# Side-chain changes in an antibody Fv modelled against a PhzF family protein

## The starting design

The starting design was an antibody Fv placed against a PhzF family phenazine biosynthesis protein from Peribacillus frigoritolerans, with both variable domains at the interface. All structures and effects described here came from computation, and none was measured experimentally.

Target sequence, possibly one domain of the protein: MELTIINTFTDQPFKGNPAAVCLHTGESDSEWMQRIAKEINMPVTAFIQPHNGEWKLRWFTPSIEILICGHGTLASSFFLWDKGYVPRNQPIAYQTKSGLLIAKFVDGMVQLEFPSLREKETAALIY

Starting Fv: VH: EVQLVESGGGLVQPKGSLKLSCAASGFPFSDYYMNWVRQAPGKGLEWVARIYSKSQNYVTYYADSVKDRFTISRDDSQSMLYLQMNNLKTEDTAMYYCVRSSFAYWGQGTSVTVSS VL: DIQMTQSPASLSASVGETVTITCRASGNIYKNLAWFQQKQGKSPQLLVYNVKFLADGVPSRFSGSGSGTQYSLKINSLQPEDFGSYYCQHTYDYPWTFGGGTKLEIK

Computed backbone of the complex, before any changes:
């Protein structure tokens, strides 16, 4: 398990929208993820798992799993690009409970697309 | 279940042309970038071409060995990937594989033989 | 362009042995490296990606390691089904090149 705190949407300390990112391998159940998220106690903890060159992604608050979280996804994407798990010029494909989610790194910014829910969900999750 | 099925291979003379097809199913094809990879008989793997999705403006890349002779394209409405091969050379003889994004999913391949 | 130099080109080993295949990149690929297995007459199959992560269904006797320009695939306790050809590939930047391959044969 690899855990990182990512502060998104700011260049100032303590002004951003913090999220924890947990990279895990192997089988982990929802109870394990919920306990970790509760212990970390950040607004959201994103759990990413490598899967055949792609990524499974889930989001938990300290108390519940949530089905879509834009800033948790941004934090996950920054983590993967910064750590070098994915080259910055390549998109990240996330398998989520709400469908496929694509993140792109363009001009210093992360763009999120929900192709399976494109018209309904994309604007709400990007900002 | 992800499936990639290539077709359109065959015997062709040098300087001839051939168009390969790959039928994709079991995933949202229009969201994935796609590759062609080839393998000459008894030889190793060679990446040939890549095409990105619509959201990435269908940007394409080619190996130097095929640049200006091969064209990768896609039809997202039919979930089809194509490789148009022009001015074929004997060194283009290979099994051609359709490969999704992360190289985890490969078709069975279609055989191309360029011989006079 | 980043070239991948794979060694050895061929390798003979017995069931139960441990073998190591190496792959060197001509430039830093920042752990964007995958390994593939190909059995005769079949399509390649992803074994390992991002150096160390196993693809679905790949047994734990396979392990990858490395960083920078030097990478290895280790197969512990060889089984009859492990014989075939192995390829590394970098996934860092265009062009996405493969190593020359290693043919693993039963002794």
């Amino acid at each position: 398990m690899e855990l990182t705190i990512i502060n998104t949407f700011t260049d100032q300390p303590f002004k951003g929208n913090p999220a924890a990112v947990c990279l895990h391998t192997g089988e982990s159940d929802s109870e394990w993820m919920q306990r970790i998220a509760k212990e970390i106690n950040m607004p959201v903890t994103a759990f990413i798992q490598p899967h055949n060159g792609e990524w499974k992604l889930r989001w938990f608050t300290p108390s519940i799993e949530i089905l879509i979280c834009g800033h948790g996804t941004l934090a996950s994407s920054f983590f993967l690009w910064d750590k070098g798990y994915v080259p910055r010029n390549q998109p990240i494909a996330y398998q989520t409970k709400s469908g496929l989610l694509i993140a792109k790194f363009v001009d210093g910014m992360v763009q999120l697309e929900f192709p399976s829910l494109r018209e309904k969900e994309t604007a709400a999750l990007i900002y | 279940e992800v499936q990639l099925v290539e077709s359109g291979g065959g015997l062709v003379q040098p300087k001839g042309s051939l168009k390969l097809s790959c039928a994709a199913s079991g995933f949202p094809f229009s969201d994935y970038y796609m590759n062609w990879v080839r393998q000459a008989p008894g030889k190793g793997l060679e990446w040939v071409a890549r095409i990105y999705s619509k959201s990435q403006n269908y940007v394409t890349y080619y190996a130097d060995s095929v640049k200006d002779r091969f064209t990768i394209s896609r039809d997202d409405s039919q979930s089809m990937l194509y490789l148009q091969m022009n001015n074929l050379k004997t060194e283009d003889t290979a099994m051609y594989y359709c490969v999704r994004s992360s190289f985890a999913y490969w078709g069975q391949g279609t055989s191309v033989t360029v011989s006079s | 362009d980043i070239q991948m130099t794979q060694s050895p080109a061929s390798l003979s080993a017995s069931v139960g042995e441990t073998v190591t295949i190496t792959c060197r990149a001509s430039g830093n690929i920042y752990k964007n490296l995958a390994w593939f297995q190909q059995k005769q007459g079949k399509s390649p199959q992803l074994l390992v990606y991002n150096v160390k992560f196993l693809a679905d269904g790949v047994p734990s006797r396979f392990s990858g390691s490395g960083s920078g320009t030097q990478y290895s695939l280790k197969i512990n306790s060889l089984q009859p089904e492990d014989f075939g050809s192995y390829y590394c590939q970098h996934t860092y930047d265009y062009p996405w090149t493969f190593g020359g391959g290693t043919k693993l044969e039963i002794k």

Residues are numbered sequentially along each chain, not by an antibody convention. Binder residues carry the label VH or VL, and all others belong to the target.

The Fv covered two target loops and the neighbouring strands. Around the Asn52 loop, VL Tyr49 hydrogen-bonded to the backbone from Pro50 to Asn52, VL Asp56 bonded to His51 and Asn52, and VH Arg100 formed a salt bridge with Glu54. Along the loop from Gly84 to Pro91, VL Asn50 bonded to the Tyr85 backbone, VL Asn32 rested on Pro87, and VH Tyr33 lay against Pro91 while bonding to Gln90.

## VH Gln56 to Ala and VL Phe53 to Ile

This pair of changes was expected to hurt binding severely. VH Gln56, in CDR-H2, had lain against Pro91 and Lys104, while VL Phe53, in CDR-L2, had covered Thr25, Pro50 and Tyr85. The variant could not be placed reliably on the target. Both replacements were smaller and probably left surface uncovered, but their effects could not be separated. The starting design remained the current lead.

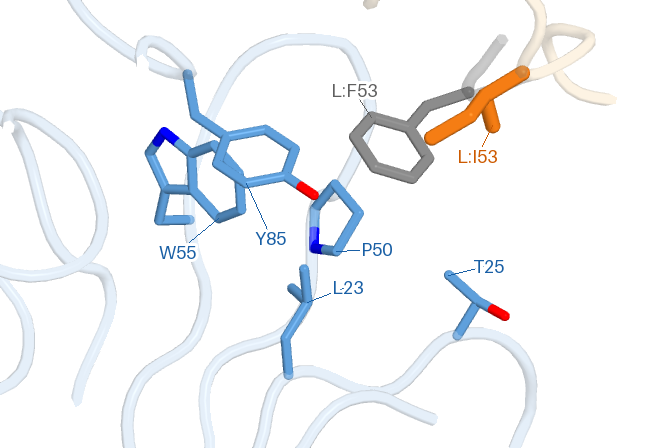
VL Phe53 to Ile near target Thr25, Pro50 and Tyr85, with the old side chain in gray, the new one in orange and target residues in blue. Dashes in these pictures mark polar contacts in a single prediction; the description keeps to bonds found in a majority of the models.

## VH Tyr52 to Phe

Computed binding went down when this CDR-H2 residue lost its hydroxyl. The tyrosine had only grazed Asn89, Gln90 and Pro91, whereas the phenylalanine settled against Pro91. VL Trp96 gained contact with Gln90, and VH Tyr33 lost its hydrogen bond to that residue. The hydroxyl may have suited the polar surroundings, although it made no steady bond to the target. The change was dropped.

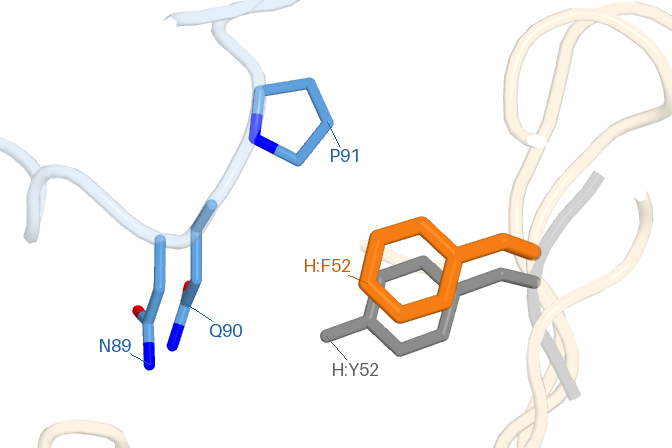
VH Tyr52 to Phe beside target Asn89, Gln90 and Pro91.

## VH Pro28 to Thr and VH Ser102 to Gly

Together these changes were predicted to stabilize the complex, and the variant became the current lead. In CDR-H1, VH Pro28 had brushed Leu100, and the threonine made no lasting contact. In CDR-H3, VH Ser102 had bonded to the Asn52 backbone and lain against Gly53, while the glycine only skimmed that stretch.

The gains appeared elsewhere. VH Ser101 formed a hydrogen bond with Glu54, VH Tyr32 shifted from Leu100 to Glu54, and VL Phe53 reached Leu23. VH Asp31 lost contact with Pro115, and the bond from VH Tyr33 to Gln90 disappeared. The loops may have settled better around Glu54, but neither change could be credited alone.

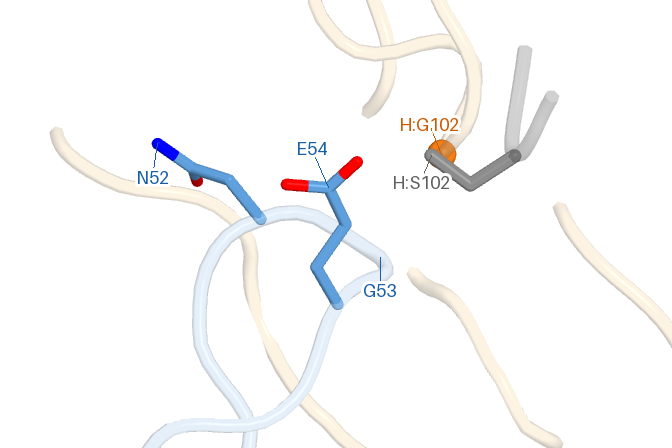
VH Ser102 to Gly beside target Asn52, Gly53 and Glu54.

## VL Lys52 to Pro and VL Trp96 to Tyr

Predicted affinity was essentially unchanged. In CDR-L2, the proline gave up the lysine's faint contact with Tyr85. In CDR-L3, the tyrosine hydrogen-bonded to Gln90, which the tryptophan had hardly reached. The VH Asp31 backbone also bonded to Gln95 and VH Gln56 met Ile102, but VL Asn50 lost its bond to the Tyr85 backbone and VL Phe53 left Leu23. Gains and losses may have cancelled, and neither change was kept.

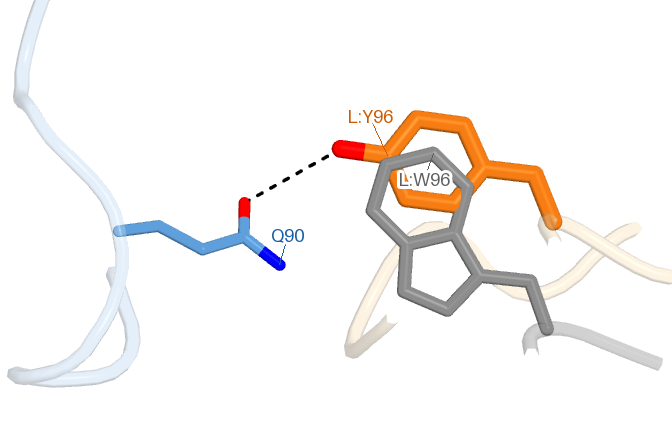
VL Trp96 to Tyr beside target Gln90.

## VH Tyr52 to Phe in the current lead

In this background, too, the phenylalanine variant was expected to be a weaker binder and was set aside. Both rings lay against Pro91, and the only loss was the distant contact of VL Phe53 with Leu23. The current lead already lacked the bond from VH Tyr33 to Gln90, so that bond could not account for both results. The contacts left the preference for tyrosine unexplained.

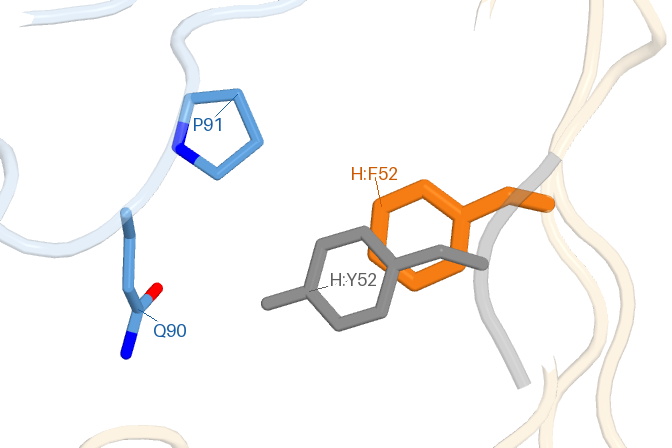
VH Tyr52 to Phe beside target Gln90 and Pro91.

## VH Tyr33 to Asn

Predicted affinity fell sharply, and the change was rejected. The CDR-H1 tyrosine had rested on Pro91, and with asparagine no dependable binding arrangement emerged. Aromatic rings stack well against proline, and a short polar amide probably could not supply that surface.

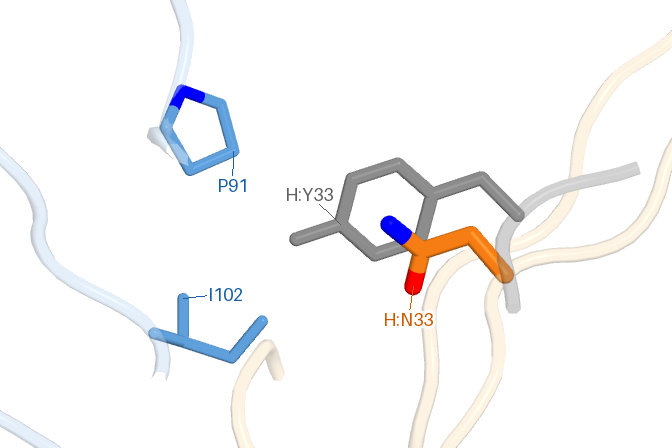
VH Tyr33 to Asn near target Pro91 and Ile102.

## VH Tyr32 to Lys

This CDR-H1 change was expected to help, and it entered the current lead. The tyrosine had lain against Glu54 and hydrogen-bonded to Gln95. Lysine replaced those contacts with a salt bridge to Glu54, the same partner as VH Arg100. A flexible, positively charged side chain apparently suited the carboxylate better than a neutral ring did.

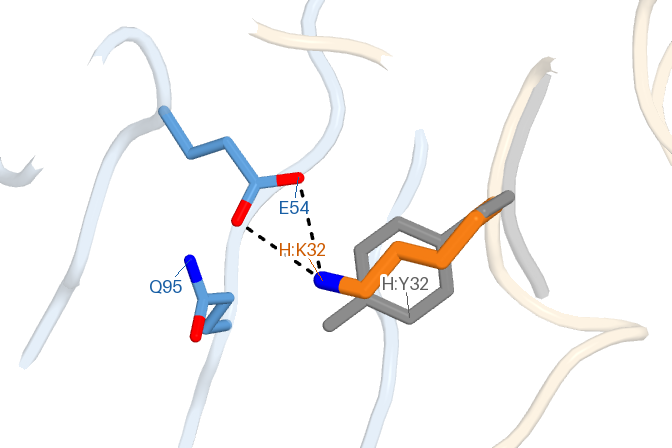
VH Tyr32 to Lys near target Glu54 and Gln95.

## VL Asn32 to Tyr and VL Asp93 to Asn

The two changes were predicted to destabilize the complex greatly, and both were discarded. In the current lead, VL Asn32 of CDR-L1 bonded to the Gly84 backbone and sat against Pro87, while VL Asp93 of CDR-L3 had little contact with Asn89. The variant's position on the target was too uncertain to interpret. A bulky ring crowding the target loop was a plausible cause, though neither change was tested alone.

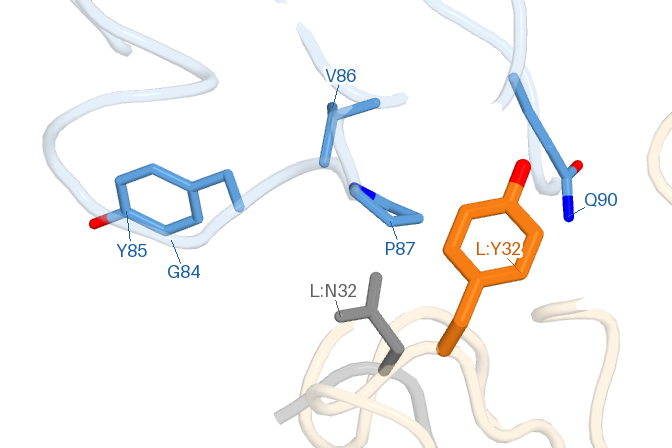
VL Asn32 to Tyr beside target Gly84, Tyr85, Pro87 and Gln90.

## VL Asn50 to Trp

Computed binding dropped steeply with tryptophan at this CDR-L2 position, so asparagine stayed. Its amide had bonded to the Tyr85 backbone while lying against that residue. No credible placement of the variant was found. The large indole probably could neither fit the space nor reproduce the bond.

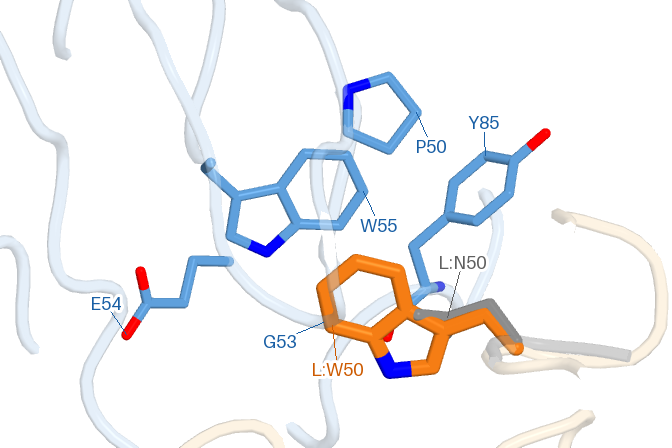
VL Asn50 to Trp near target Pro50, Trp55 and Tyr85.

## VL Asn50 to Thr

The threonine variant was expected to be a much weaker binder and was not kept. It still touched Tyr85 but made no bond to its backbone. Excess bulk therefore could not explain both replacements, and the reach and geometry of the amide seemed to matter. The bond may not have been the whole reason, since the variant with VL Pro52 and VL Tyr96 had lost it at no net cost.

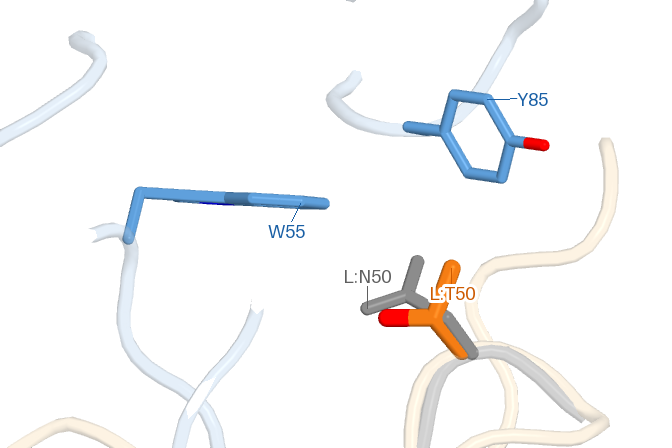
VL Asn50 to Thr beside target Trp55 and Tyr85.

## VL Lys52 to Arg

Computed binding held about level. Arginine hydrogen-bonded to Tyr85, which lysine had only brushed. A bond made by a flexible and probably exposed side chain competes with water, which may be why it added so little. The current lead kept lysine.

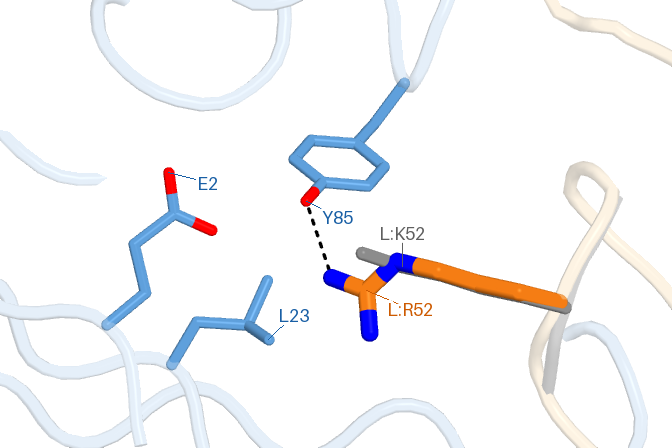
VL Lys52 to Arg near target Glu2, Leu23 and Tyr85.

## VL Tyr30 to Arg

Predicted affinity rose substantially, and this variant became the current lead. The CDR-L1 tyrosine had scarcely touched Gly84. Arginine lay against that residue and bonded to the backbone of Asp82, near the end of a target helix. Its neighbour VL Lys31 also engaged, bonding to the Lys83 backbone and meeting Gly84 through both packing and a backbone-to-backbone hydrogen bond. The C-terminal end of a helix exposes carbonyl oxygens that favor positively charged donors, so arginine probably anchored the loop there.

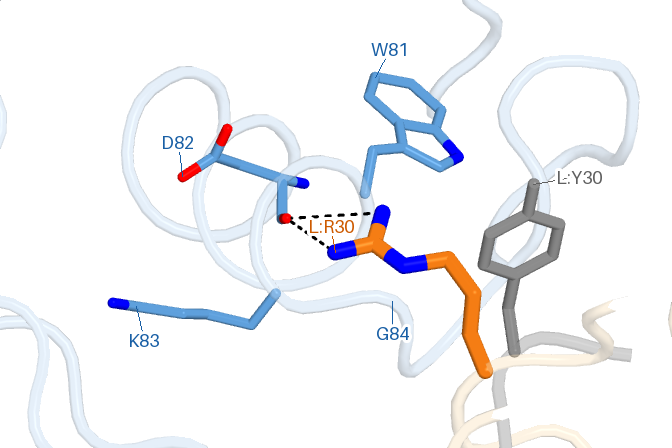
VL Tyr30 to Arg near target Trp81, Asp82, Lys83 and Gly84.

## VL Lys31 to Leu and VL Asp56 to Ser

This pair was predicted to leave the stability of the complex much as it was, and it was not carried forward. VL Leu31 lost the bond to the Lys83 backbone but kept the main-chain bond with Gly84 and the packing on Gly84 and Tyr85. In CDR-L2, VL Ser56 retained hydrogen bonds to Asn52 while giving up the aspartate's packing there and its bond to His51. The surviving contacts apparently sufficed, and neither charge seemed essential.

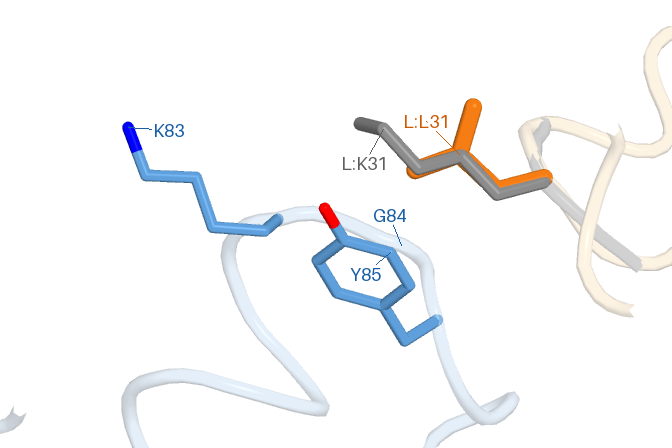
VL Lys31 to Leu beside target Lys83, Gly84 and Tyr85.

## VL Tyr49 to Leu

Leucine at this framework position was expected to hurt, and tyrosine was retained. The tyrosine had stretched along Pro50 to Gly53, bonding to the backbone of Pro50, His51 and Asn52. Leucine, shorter and without a hydroxyl, made only glancing contact with Pro50 and Gly53. VL Asn50 also lost contact with Trp55, and VL Asp56 lost a bond to Asn52. A new bond from VH Tyr105 to Asn52 evidently did not compensate.

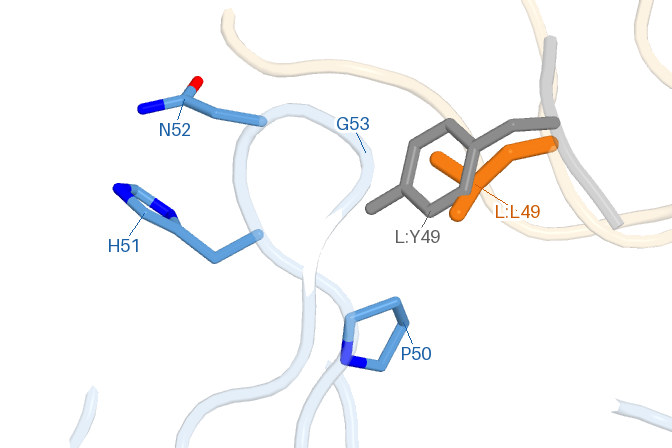
VL Tyr49 to Leu beside target Pro50, His51, Asn52 and Gly53.

## VL Tyr49 to Arg

With arginine, computed binding went down a long way, and the change was rejected. The side chain shifted away from Pro50, His51 and Asn52, bonding instead to the backbone of Gly53 and Glu54 and lying against Gly53 and Trp55. Farther off, VL Arg30 lost its packing on Gly84, and VL Lys31 lost its bonds to Lys83 and Gly84. Both replacements suggested that tyrosine's ring and hydroxyl fitted this turn especially well and helped position the rest of VL.

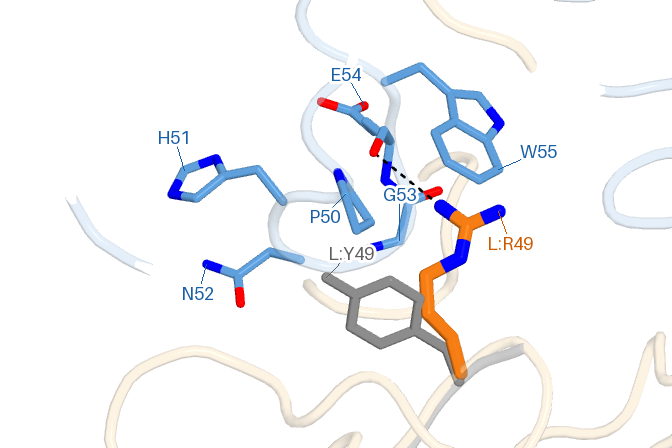
VL Tyr49 to Arg beside the target segment from Pro50 to Trp55.

## The final design and what the target favored

The best design combined VH Pro28 to Thr, VH Tyr32 to Lys, VH Ser102 to Gly and VL Tyr30 to Arg. Its interface was modelled with confidence, and it was expected to be a much stronger binder than the starting Fv.

Final Fv: VH: EVQLVESGGGLVQPKGSLKLSCAASGFTFSDKYMNWVRQAPGKGLEWVARIYSKSQNYVTYYADSVKDRFTISRDDSQSMLYLQMNNLKTEDTAMYYCVRSGFAYWGQGTSVTVSS VL: DIQMTQSPASLSASVGETVTITCRASGNIRKNLAWFQQKQGKSPQLLVYNVKFLADGVPSRFSGSGSGTQYSLKINSLQPEDFGSYYCQHTYDYPWTFGGGTKLEIK

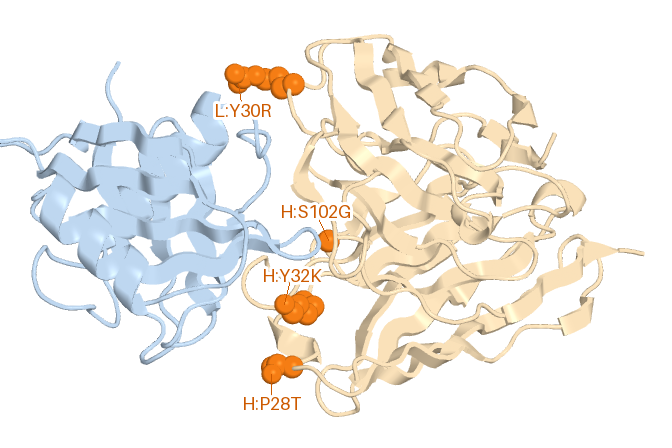
The whole final complex, with the target in pale blue, the binder in pale orange and side chains that differ from the start as orange spheres.

The predictions favored positive charge at two sites: VH Lys32 with VH Arg100 at Glu54, and VL Arg30 at the helix end near Asp82. They favored side chains matched to exposed target backbone, namely tyrosine at VL 49 and asparagine at VL 50. Against Pro91 they preferred tyrosine at both VH 33 and VH 52.

Evidence from paired changes was less direct, but it supported keeping VL Asn32, VL Phe53 and VH Gln56, and adopting VH Thr28 with VH Gly102. VL positions 31, 52, 56 and 96 appeared more tolerant, and added hydrogen bonds at VL 52 and VL 96 brought no net predicted gain. The predictions argued against replacing the tyrosine at VL 49, putting a bulkier or shorter side chain at VL 50, and removing the ring at VH 33 or the hydroxyl at VH 52.